Interviewer: The target is a cupin from Croceicoccus, with the sequence: MVVVSESDVMVREPPPHGAIGMSTAYRISDAAPQPRTMEFRRRVLDVGAAIGEHPISHDEVYYVTAGEGVVISDGVEAALKPGMAAYLYEGAVVGMRQTGDAPLSIIIAYPVAAK

The starting nanobody is: QVQLQESGGGLVQAGGSLRLSCAVSGITFSTLNMYWYRQAPGKQRELVAIITKKGVANYADSAKGRFTISRDNTKNTVYLQMDNLKPEDTAVYYCNAFGGGAFYWGQGTQVTVSS

Co-folded model of the target and the binder:
């Protein structure tokens, strides 16, 4: 069992995938030893920030814990607010935009290939 | 009926400048987050610039230092000033808005940069 405080894995960085603005990443699953079979992260997008549209190589979940945003999947847009999640399918072109007056906090979870 | 109408596209030589405009009608403009996207032939659509309803502006790395997004709430218009244009900037540019839980797209304006 590995127990993680997210404050120990905090990184200030641009959002991934050719993104816009800045974010705070909490790379929670990085504390687990390799090999591991899933990733679990929290990311806070600043006001006016976005994760760039990119193809995903696995199924993925975005779950909103605070703020508001828009998820994009294959050009289809959906608004997300706290308590909402998007289940995203392998092969989709996916992005996320912060849209409300406050930073957008999302939990990101996805499987990794077992090796 | 909400309408987004882009204008200001055209043919320009490399190193030149263009100013794109997007006029918005049928909705309260001051409540909208405004976005510029572009799509080149055979490529994925990419987000170029964001300006939030509170005036926070952010840019993709490809646009930083060359493009400026602005808004004029008295004219219900968002602008993209594009300076030092390159052939790689050739694309259809789309205005996008988000507000009141809904998304709106313009029809696009062609920008062509010759060498």
């Amino acid at each position: 069992m590995v127990v993680v405080s997210e404050s120990d894995v905090m990184v200030r960085e641009p959002p991934p995938h050719g993104a816009i603005g800045m974010s705070t990443a909490y790379r929670i699953s990085d504390a687990a030893p390799q090999p591991r079979t899933m990733e679990f992260r929290r990311r806070v997008l600043d006001v006016g920030a976005a994760i760039g549209e990119h193809p995903i190589s696995h199924d993925e979940v975005y779950y909103v814990t605070a703020g508001e945003g828009v998820v994009i999947s294959d050009g289809v847009e959906a608004a997300l607010k706290p308590g909402m999640a998007a289940y995203l399918y392998e092969g989709a072109v996916v992005g996320m935009r912060q849209t409300g007056d406050a930073p957008l906090s999302i939990i990101i979870a996805y499987p990794v290939a077992a090796k | 009926q909400v309408q987004l109408q882009e204008s200001g596209g055209g043919l320009v030589q490399a190193g030149g400048s263009l100013r794109l405009s997007c006029a918005v009608s049928g909705i309260t403009f001051s409540t909208l987050n405004m976005y510029w996207y572009r799509q080149a032939p055979g490529k994925q659509r990419e987000l170029v610039a964001i300006i939030t309803k509170k005036g926070v502006a952010n840019y993709a790395d490809s646009a930083k230092g060359r493009f400026t997004i602005s808004r004029d709430n008295t004219k219900n218009t968002v602008y993209l000033q594009m300076d030092n244009l390159k052939p790689e900037d050739t694309a259809v540019y789309y205005c996008n808005a988000f507000g009141g839980g809904a998304f709106y797209w313009g029809q696009g304006t062609q920008v062509t940069v010759s060498s």

Designer: All structures and binding effects here are computed predictions, not experimental measurements.

Interviewer: Numbering each chain sequentially, how does the nanobody fare with Y35E+I50H?

Designer: It scores far below the start. Binder Y35 in CDR1 rests against target R97, and I50 in CDR2 against target I20 and G48. Making both more polar may spoil that packing, but the variant has no reliable pose.

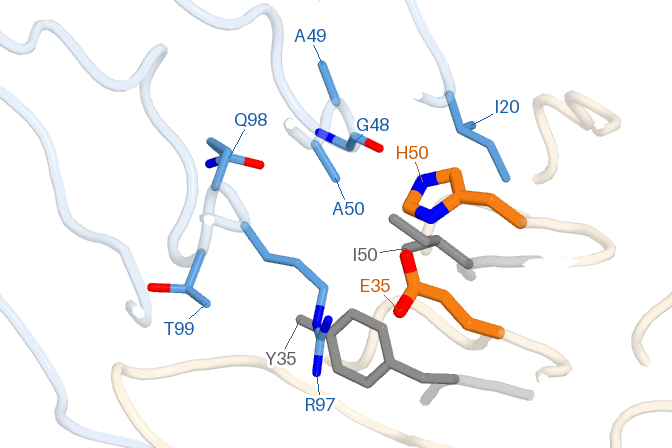
Y35E+I50H near target I20, G48 and R97, with old side chains gray, new ones orange and target residues blue. Each close-up shows one of several predicted models, with close polar atoms joined by dashes; the text goes by what most predictions agree on, which may be fewer bonds.

Interviewer: What about N33L+F103Y?

Designer: The calculation heavily disfavors it and finds no convincing pose. Leucine cannot make the side-chain hydrogen bond from CDR1's N33 to the target T99 backbone. In CDR3, tyrosine adds a hydroxyl where F103 meets target V70, E77 and A78.

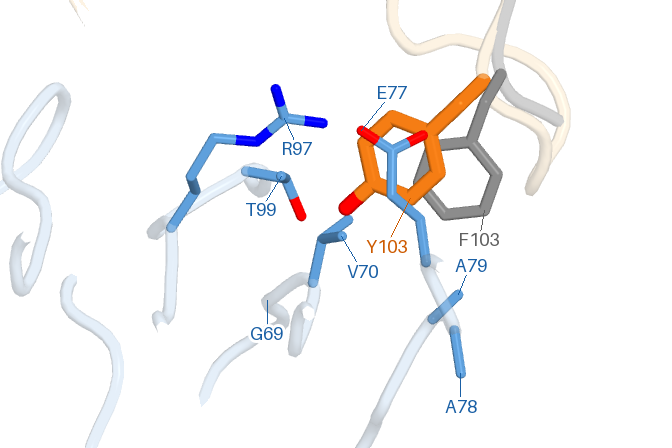
F103Y laid onto the earlier pose, beside target V70, E77 and A78.

Interviewer: And N33Q+F98S?

Designer: This is expected to be a stronger binder and becomes the working design. The longer glutamine hydrogen-bonds to the backbone and side chain of target Q98. In CDR3, serine gives up phenylalanine's packing against target V70 and A79 but keeps T99. Binder Y35 also gains a bond to the target Q98 backbone, and binder T52 meets target V47. Neither replacement can be credited alone.

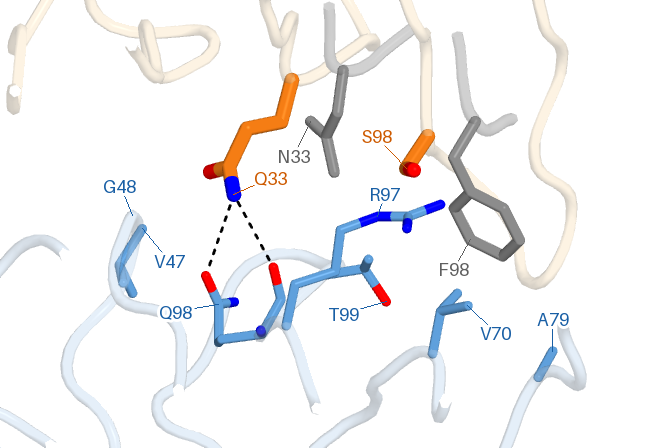
N33Q+F98S with target V70, A79, Q98 and T99.

Interviewer: What does Y35W+N96F do from there?

Designer: It scores far below the working design, with no dependable pose. Binder Y35 and CDR3's N96 both contact target R97. Phenylalanine cannot supply the asparagine's hydrogen bond, and two enlarged side chains may crowd that arginine.

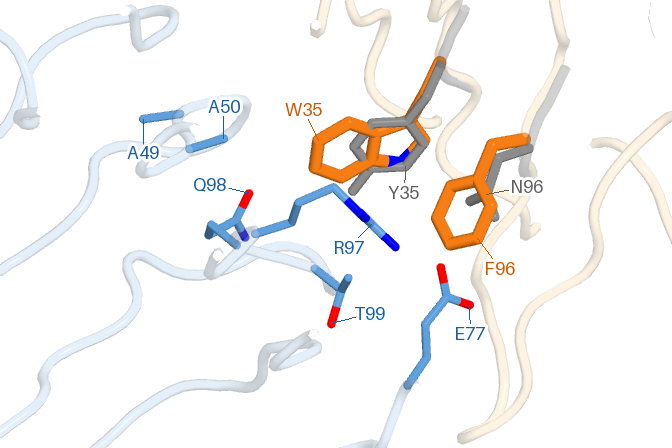
Y35W+N96F around target R97.

Interviewer: How about Y35R+S98T?

Designer: A much weaker binder is expected. Its placement is uncertain, but arginine would bring a positive charge beside target R97, where tyrosine offers a ring to lie against.

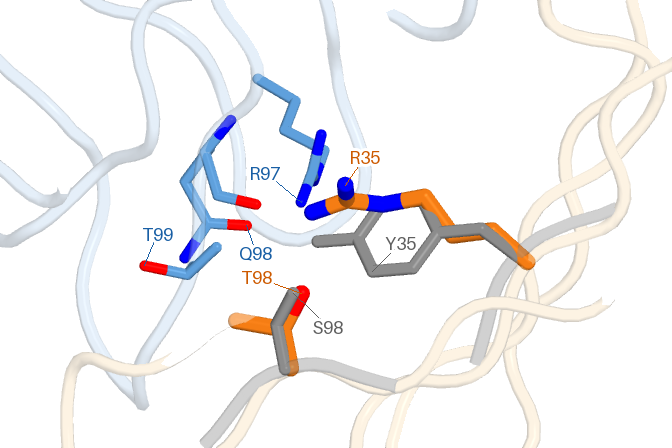
Y35R+S98T superimposed on the earlier pose, with target R97, Q98 and T99.

Interviewer: What follows from Y35M+Y59W?

Designer: The calculation strongly disfavors it. Methionine still touches target R97 but loses the Q98 backbone bond, while CDR2's position 59 only grazes target I20 either way. Binder Q33 also loses a bond to target Q98, binder R45 its salt bridge to target E77, and binder T52 its contact with target V47, suggesting a wider loosening.

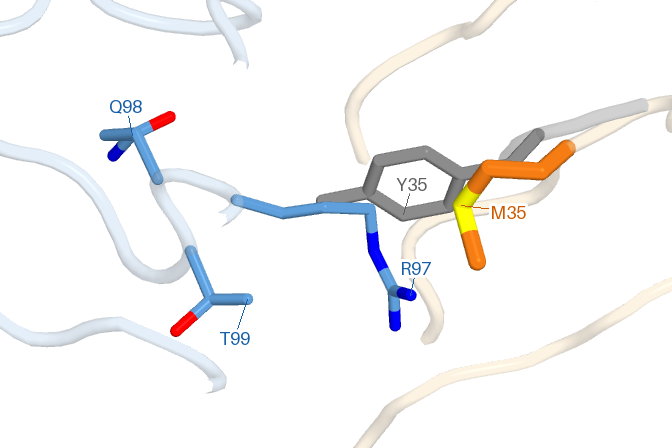
Y35M beside target R97 and Q98.

Interviewer: And the step N96Y+G101N?

Designer: It scores far below the working design, without a trustworthy pose. Binder N96 hydrogen-bonds to target R97, and a bulky ring may not fit there. CDR3's G101, which just brushes target E68 and A79, changes too, so the cause is unresolved.

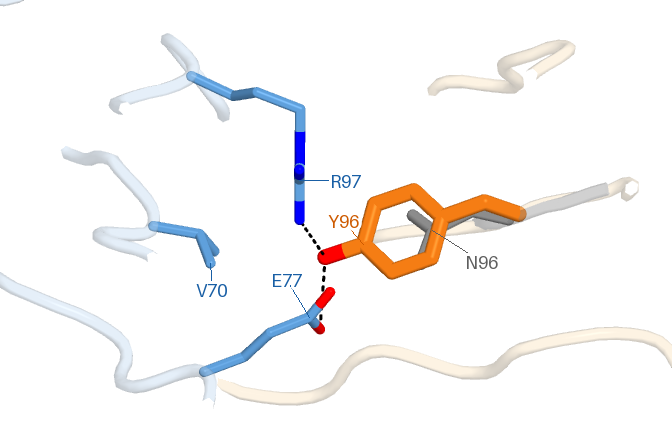
N96Y near target V70, E77 and R97.

Interviewer: What about N96S+S98T?

Designer: That is expected to be a weaker binder. Threonine keeps the contact with target T99, but the shorter serine hardly reaches target R97. The lost hydrogen bond is a plausible cause.

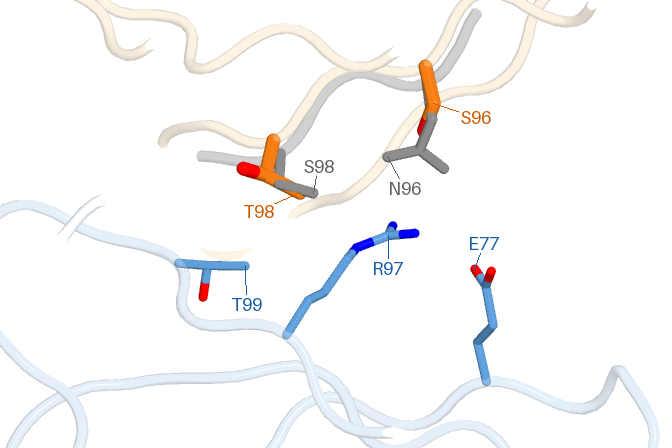
N96S+S98T with target R97 and T99.

Interviewer: How does Q33K+Y35N compare?

Designer: It is sharply disfavored, and no clear pose emerges. Both original residues hydrogen-bond to target Q98. The pair probably disturbs those bonds, besides removing the ring against target R97.

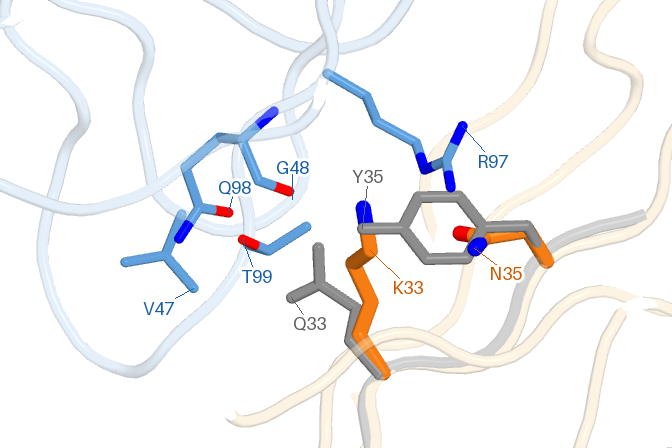
Q33K+Y35N laid onto the earlier pose, near target R97 and Q98.

Interviewer: And Y35N+N58D?

Designer: This is expected to bind much more weakly, and cannot be placed reliably. The ring at binder 35 goes again. CDR2's N58 lies against target I20 and G21 and bonds to the G48 backbone, where aspartate, charged and unable to donate a hydrogen bond, may fit poorly.

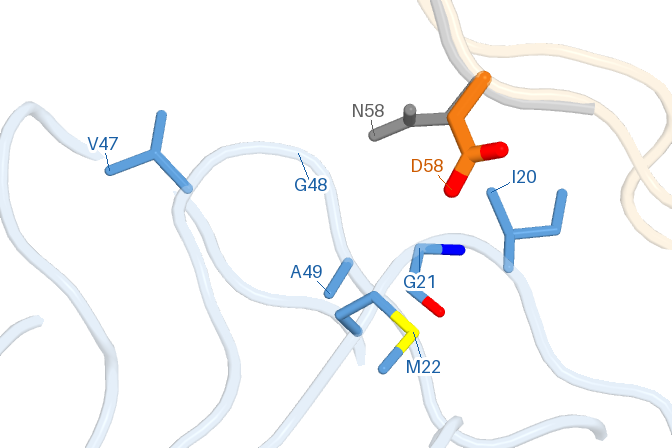
N58D superimposed on the earlier pose, with target I20, G21 and G48.

Interviewer: What happens with S98R+G101N?

Designer: It scores far below the working design. A long, charged side chain replaces the small serine against target T99, and a flexible glycine near target A79 is lost. With the pose uncertain, either could be responsible.

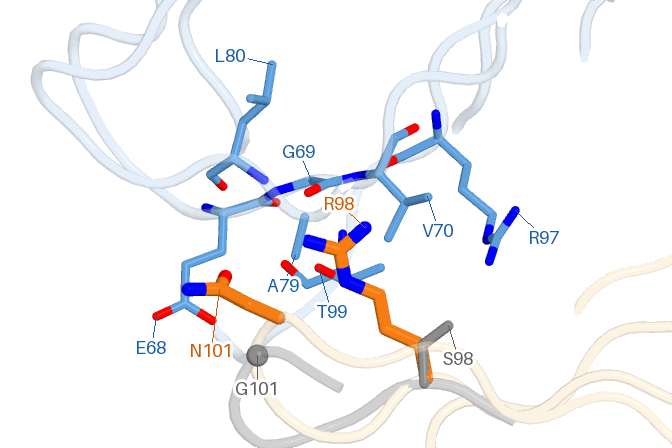
S98R+G101N laid onto the earlier pose, near target E68, A79 and T99.

Interviewer: How about Y59K+N96E?

Designer: The calculation strongly disfavors it and gives no settled pose. Binder Y59 only skims target I20. Glutamate might seem a natural partner for target R97, but target E77 is also nearby and could repel it.

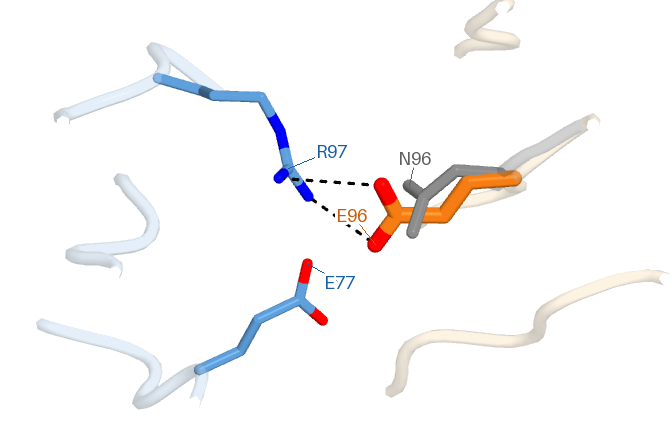
N96E with target E77 and R97.

Interviewer: And K53D+F103N?

Designer: A far weaker binder is predicted, with no credible pose. CDR2's K53 forms a salt bridge with target D101, so aspartate would likely turn attraction into repulsion. Asparagine also removes the ring covering target V70, E77 and A78.

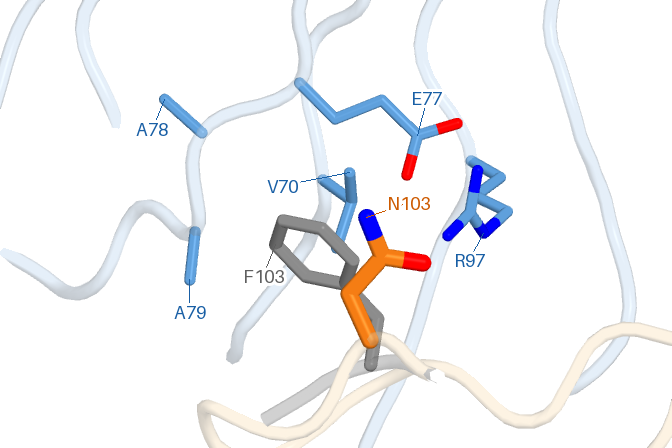
F103N superimposed on the earlier pose, beside target V70, E77 and A78.

Interviewer: What does Y35W+I50M give?

Designer: It scores far above the working design and takes its place. Tryptophan loses the target Q98 backbone bond but spreads across G48, A50 and R97, while methionine keeps target G48 and leaves I20. Binder L47 gains target A50, and binder Q33 switches backbone partners from target Q98 to G100, though binder T52 and A60 lose their packing.

The broader ring may fill this surface better, perhaps accommodated by the flexible methionine. That suggests the earlier trouble with Y35W+N96F lies in N96F or in the combination.

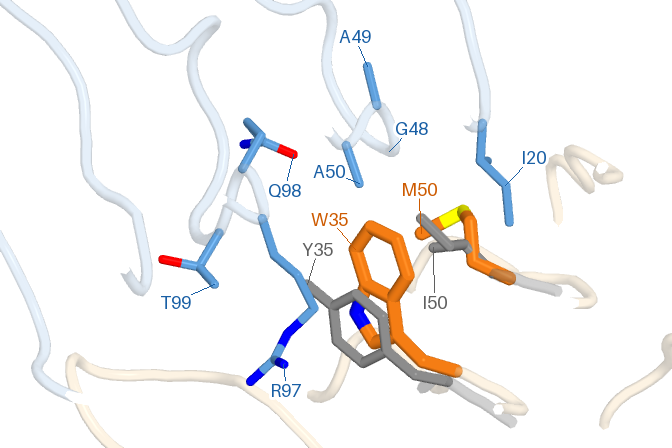
Y35W+I50M with target I20, G48, A50 and R97.

Interviewer: What about N58G+Y59M on that design?

Designer: It is heavily disfavored. Binder position 59 stays marginal, but glycine loses the bond to the target G48 backbone and most packing against I20 and G21, which likely explains the drop.

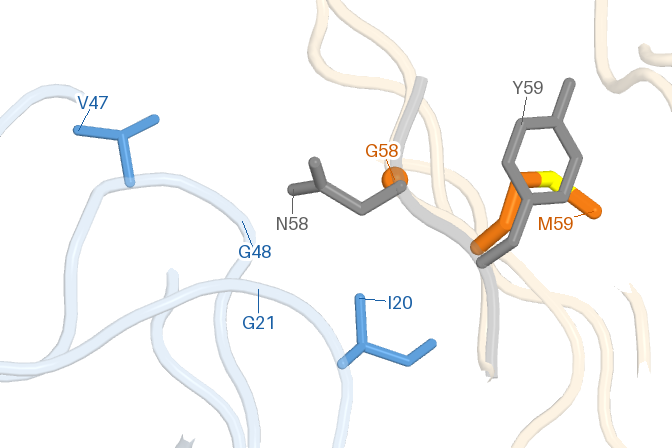
N58G+Y59M near target I20, G21 and G48.

Interviewer: And N96G+S98N?

Designer: Much weaker binding is expected. Both original residues now touch the target only lightly. Asparagine gains packing against target T99, but glycine makes no lasting contact. The cost may be indirect: binder Q33 loses its bond to target G100, binder F103 shifts from target V70 to R97, and binder R45 nears that same positive arginine.

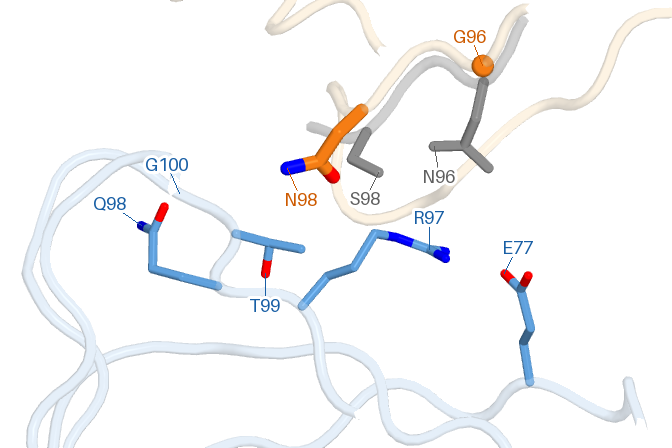
N96G+S98N with target E77, R97 and T99.

Interviewer: How does W35Y+G101R fare?

Designer: It scores about level with the working design, which stays. Tyrosine trades the broader packing for its old bond to the target Q98 backbone. Arginine lies against target A79 and K81, despite sharing the lysine's charge, and binder G100 gains a backbone bond to target T99. Gains and losses may cancel.

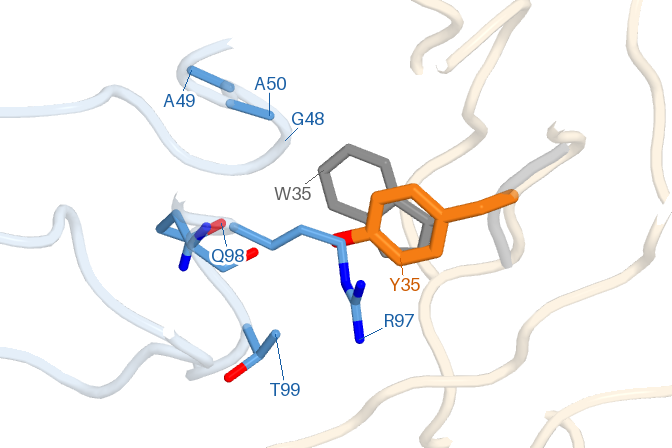
W35Y beside target G48, A50, R97 and Q98.

Interviewer: And the step Q33G+F103E?

Designer: It scores far below the working design, with no reliable pose. Glycine removes the side chain that bonds to target Q98 and G100 and rests on T99. Glutamate replaces the ring over target V70, E77 and A78 with a charge that E77 may repel.

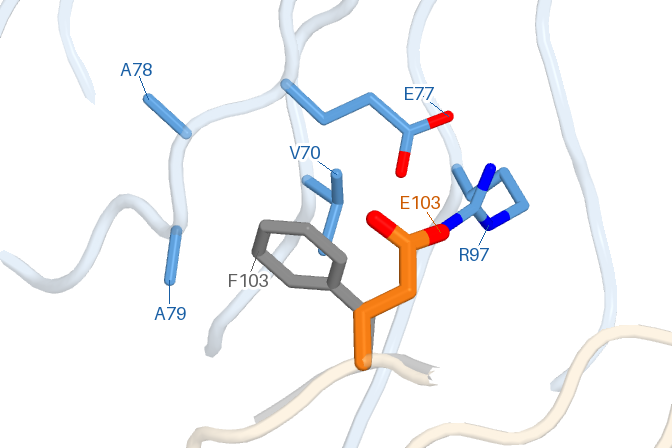
F103E laid onto the earlier pose, near target V70, E77 and A78.

Interviewer: What about F29S+G101N?

Designer: The calculation favors it, making it the working design. CDR1's position 29 has no stable target contact before or after, while asparagine settles against target A79. Binder G100 gains a backbone bond to target T99 and binder L47 reaches target A19, although binder Q33 loses its bond to target G100. The contacts point to G101N, but it also appears in two disfavored pairs, and F29S may contribute.

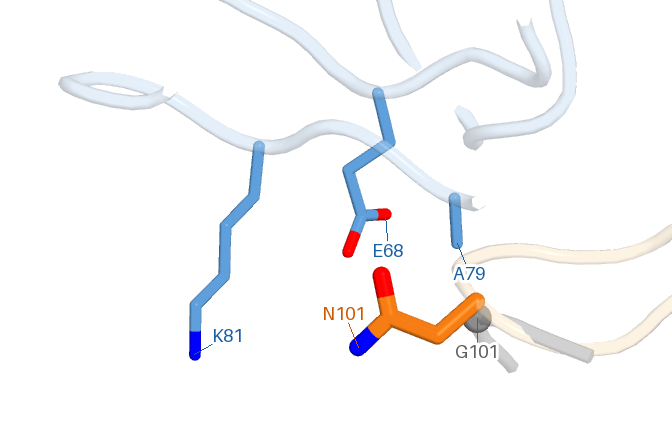
G101N with target E68, A79 and K81.

Interviewer: Which design comes out best overall?

Designer: The one carrying F29S+N33Q+Y35W+I50M+F98S+G101N, which scores far above the start and has a confidently predicted interface. Its sequence is: QVQLQESGGGLVQAGGSLRLSCAVSGITSSTLQMWWYRQAPGKQRELVAMITKKGVANYADSAKGRFTISRDNTKNTVYLQMDNLKPEDTAVYYCNASGGNAFYWGQGTQVTVSS

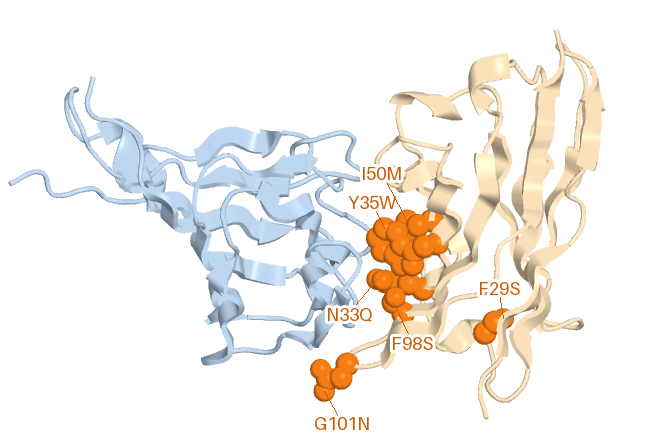
The whole final complex, target pale blue and binder pale orange, with side chains that differ from the start as orange spheres.

Interviewer: What does this target want from a binder?

Designer: Around target R97, Q98 and T99, the predictions favor an aromatic ring at binder 35, glutamine at 33, asparagine at 96 and a small serine at 98. Binder W35 pairs well with M50 over target G48, whose backbone also bonds to binder N58. Binder F103 covers target V70, E77 and A78, and binder N101 meets target A79. Positive binder residues meet the acids: K53 at target D101, and R45 at target E53 and E77. Framework Y37, L47 and W105 add contacts but are never varied.

The calculation disfavors variants with nonaromatic residues at binder 35, anything tried in place of N58, N96 or F103, or reversed charge at 53. Since the replacements all come in pairs, these single-position preferences remain inferences.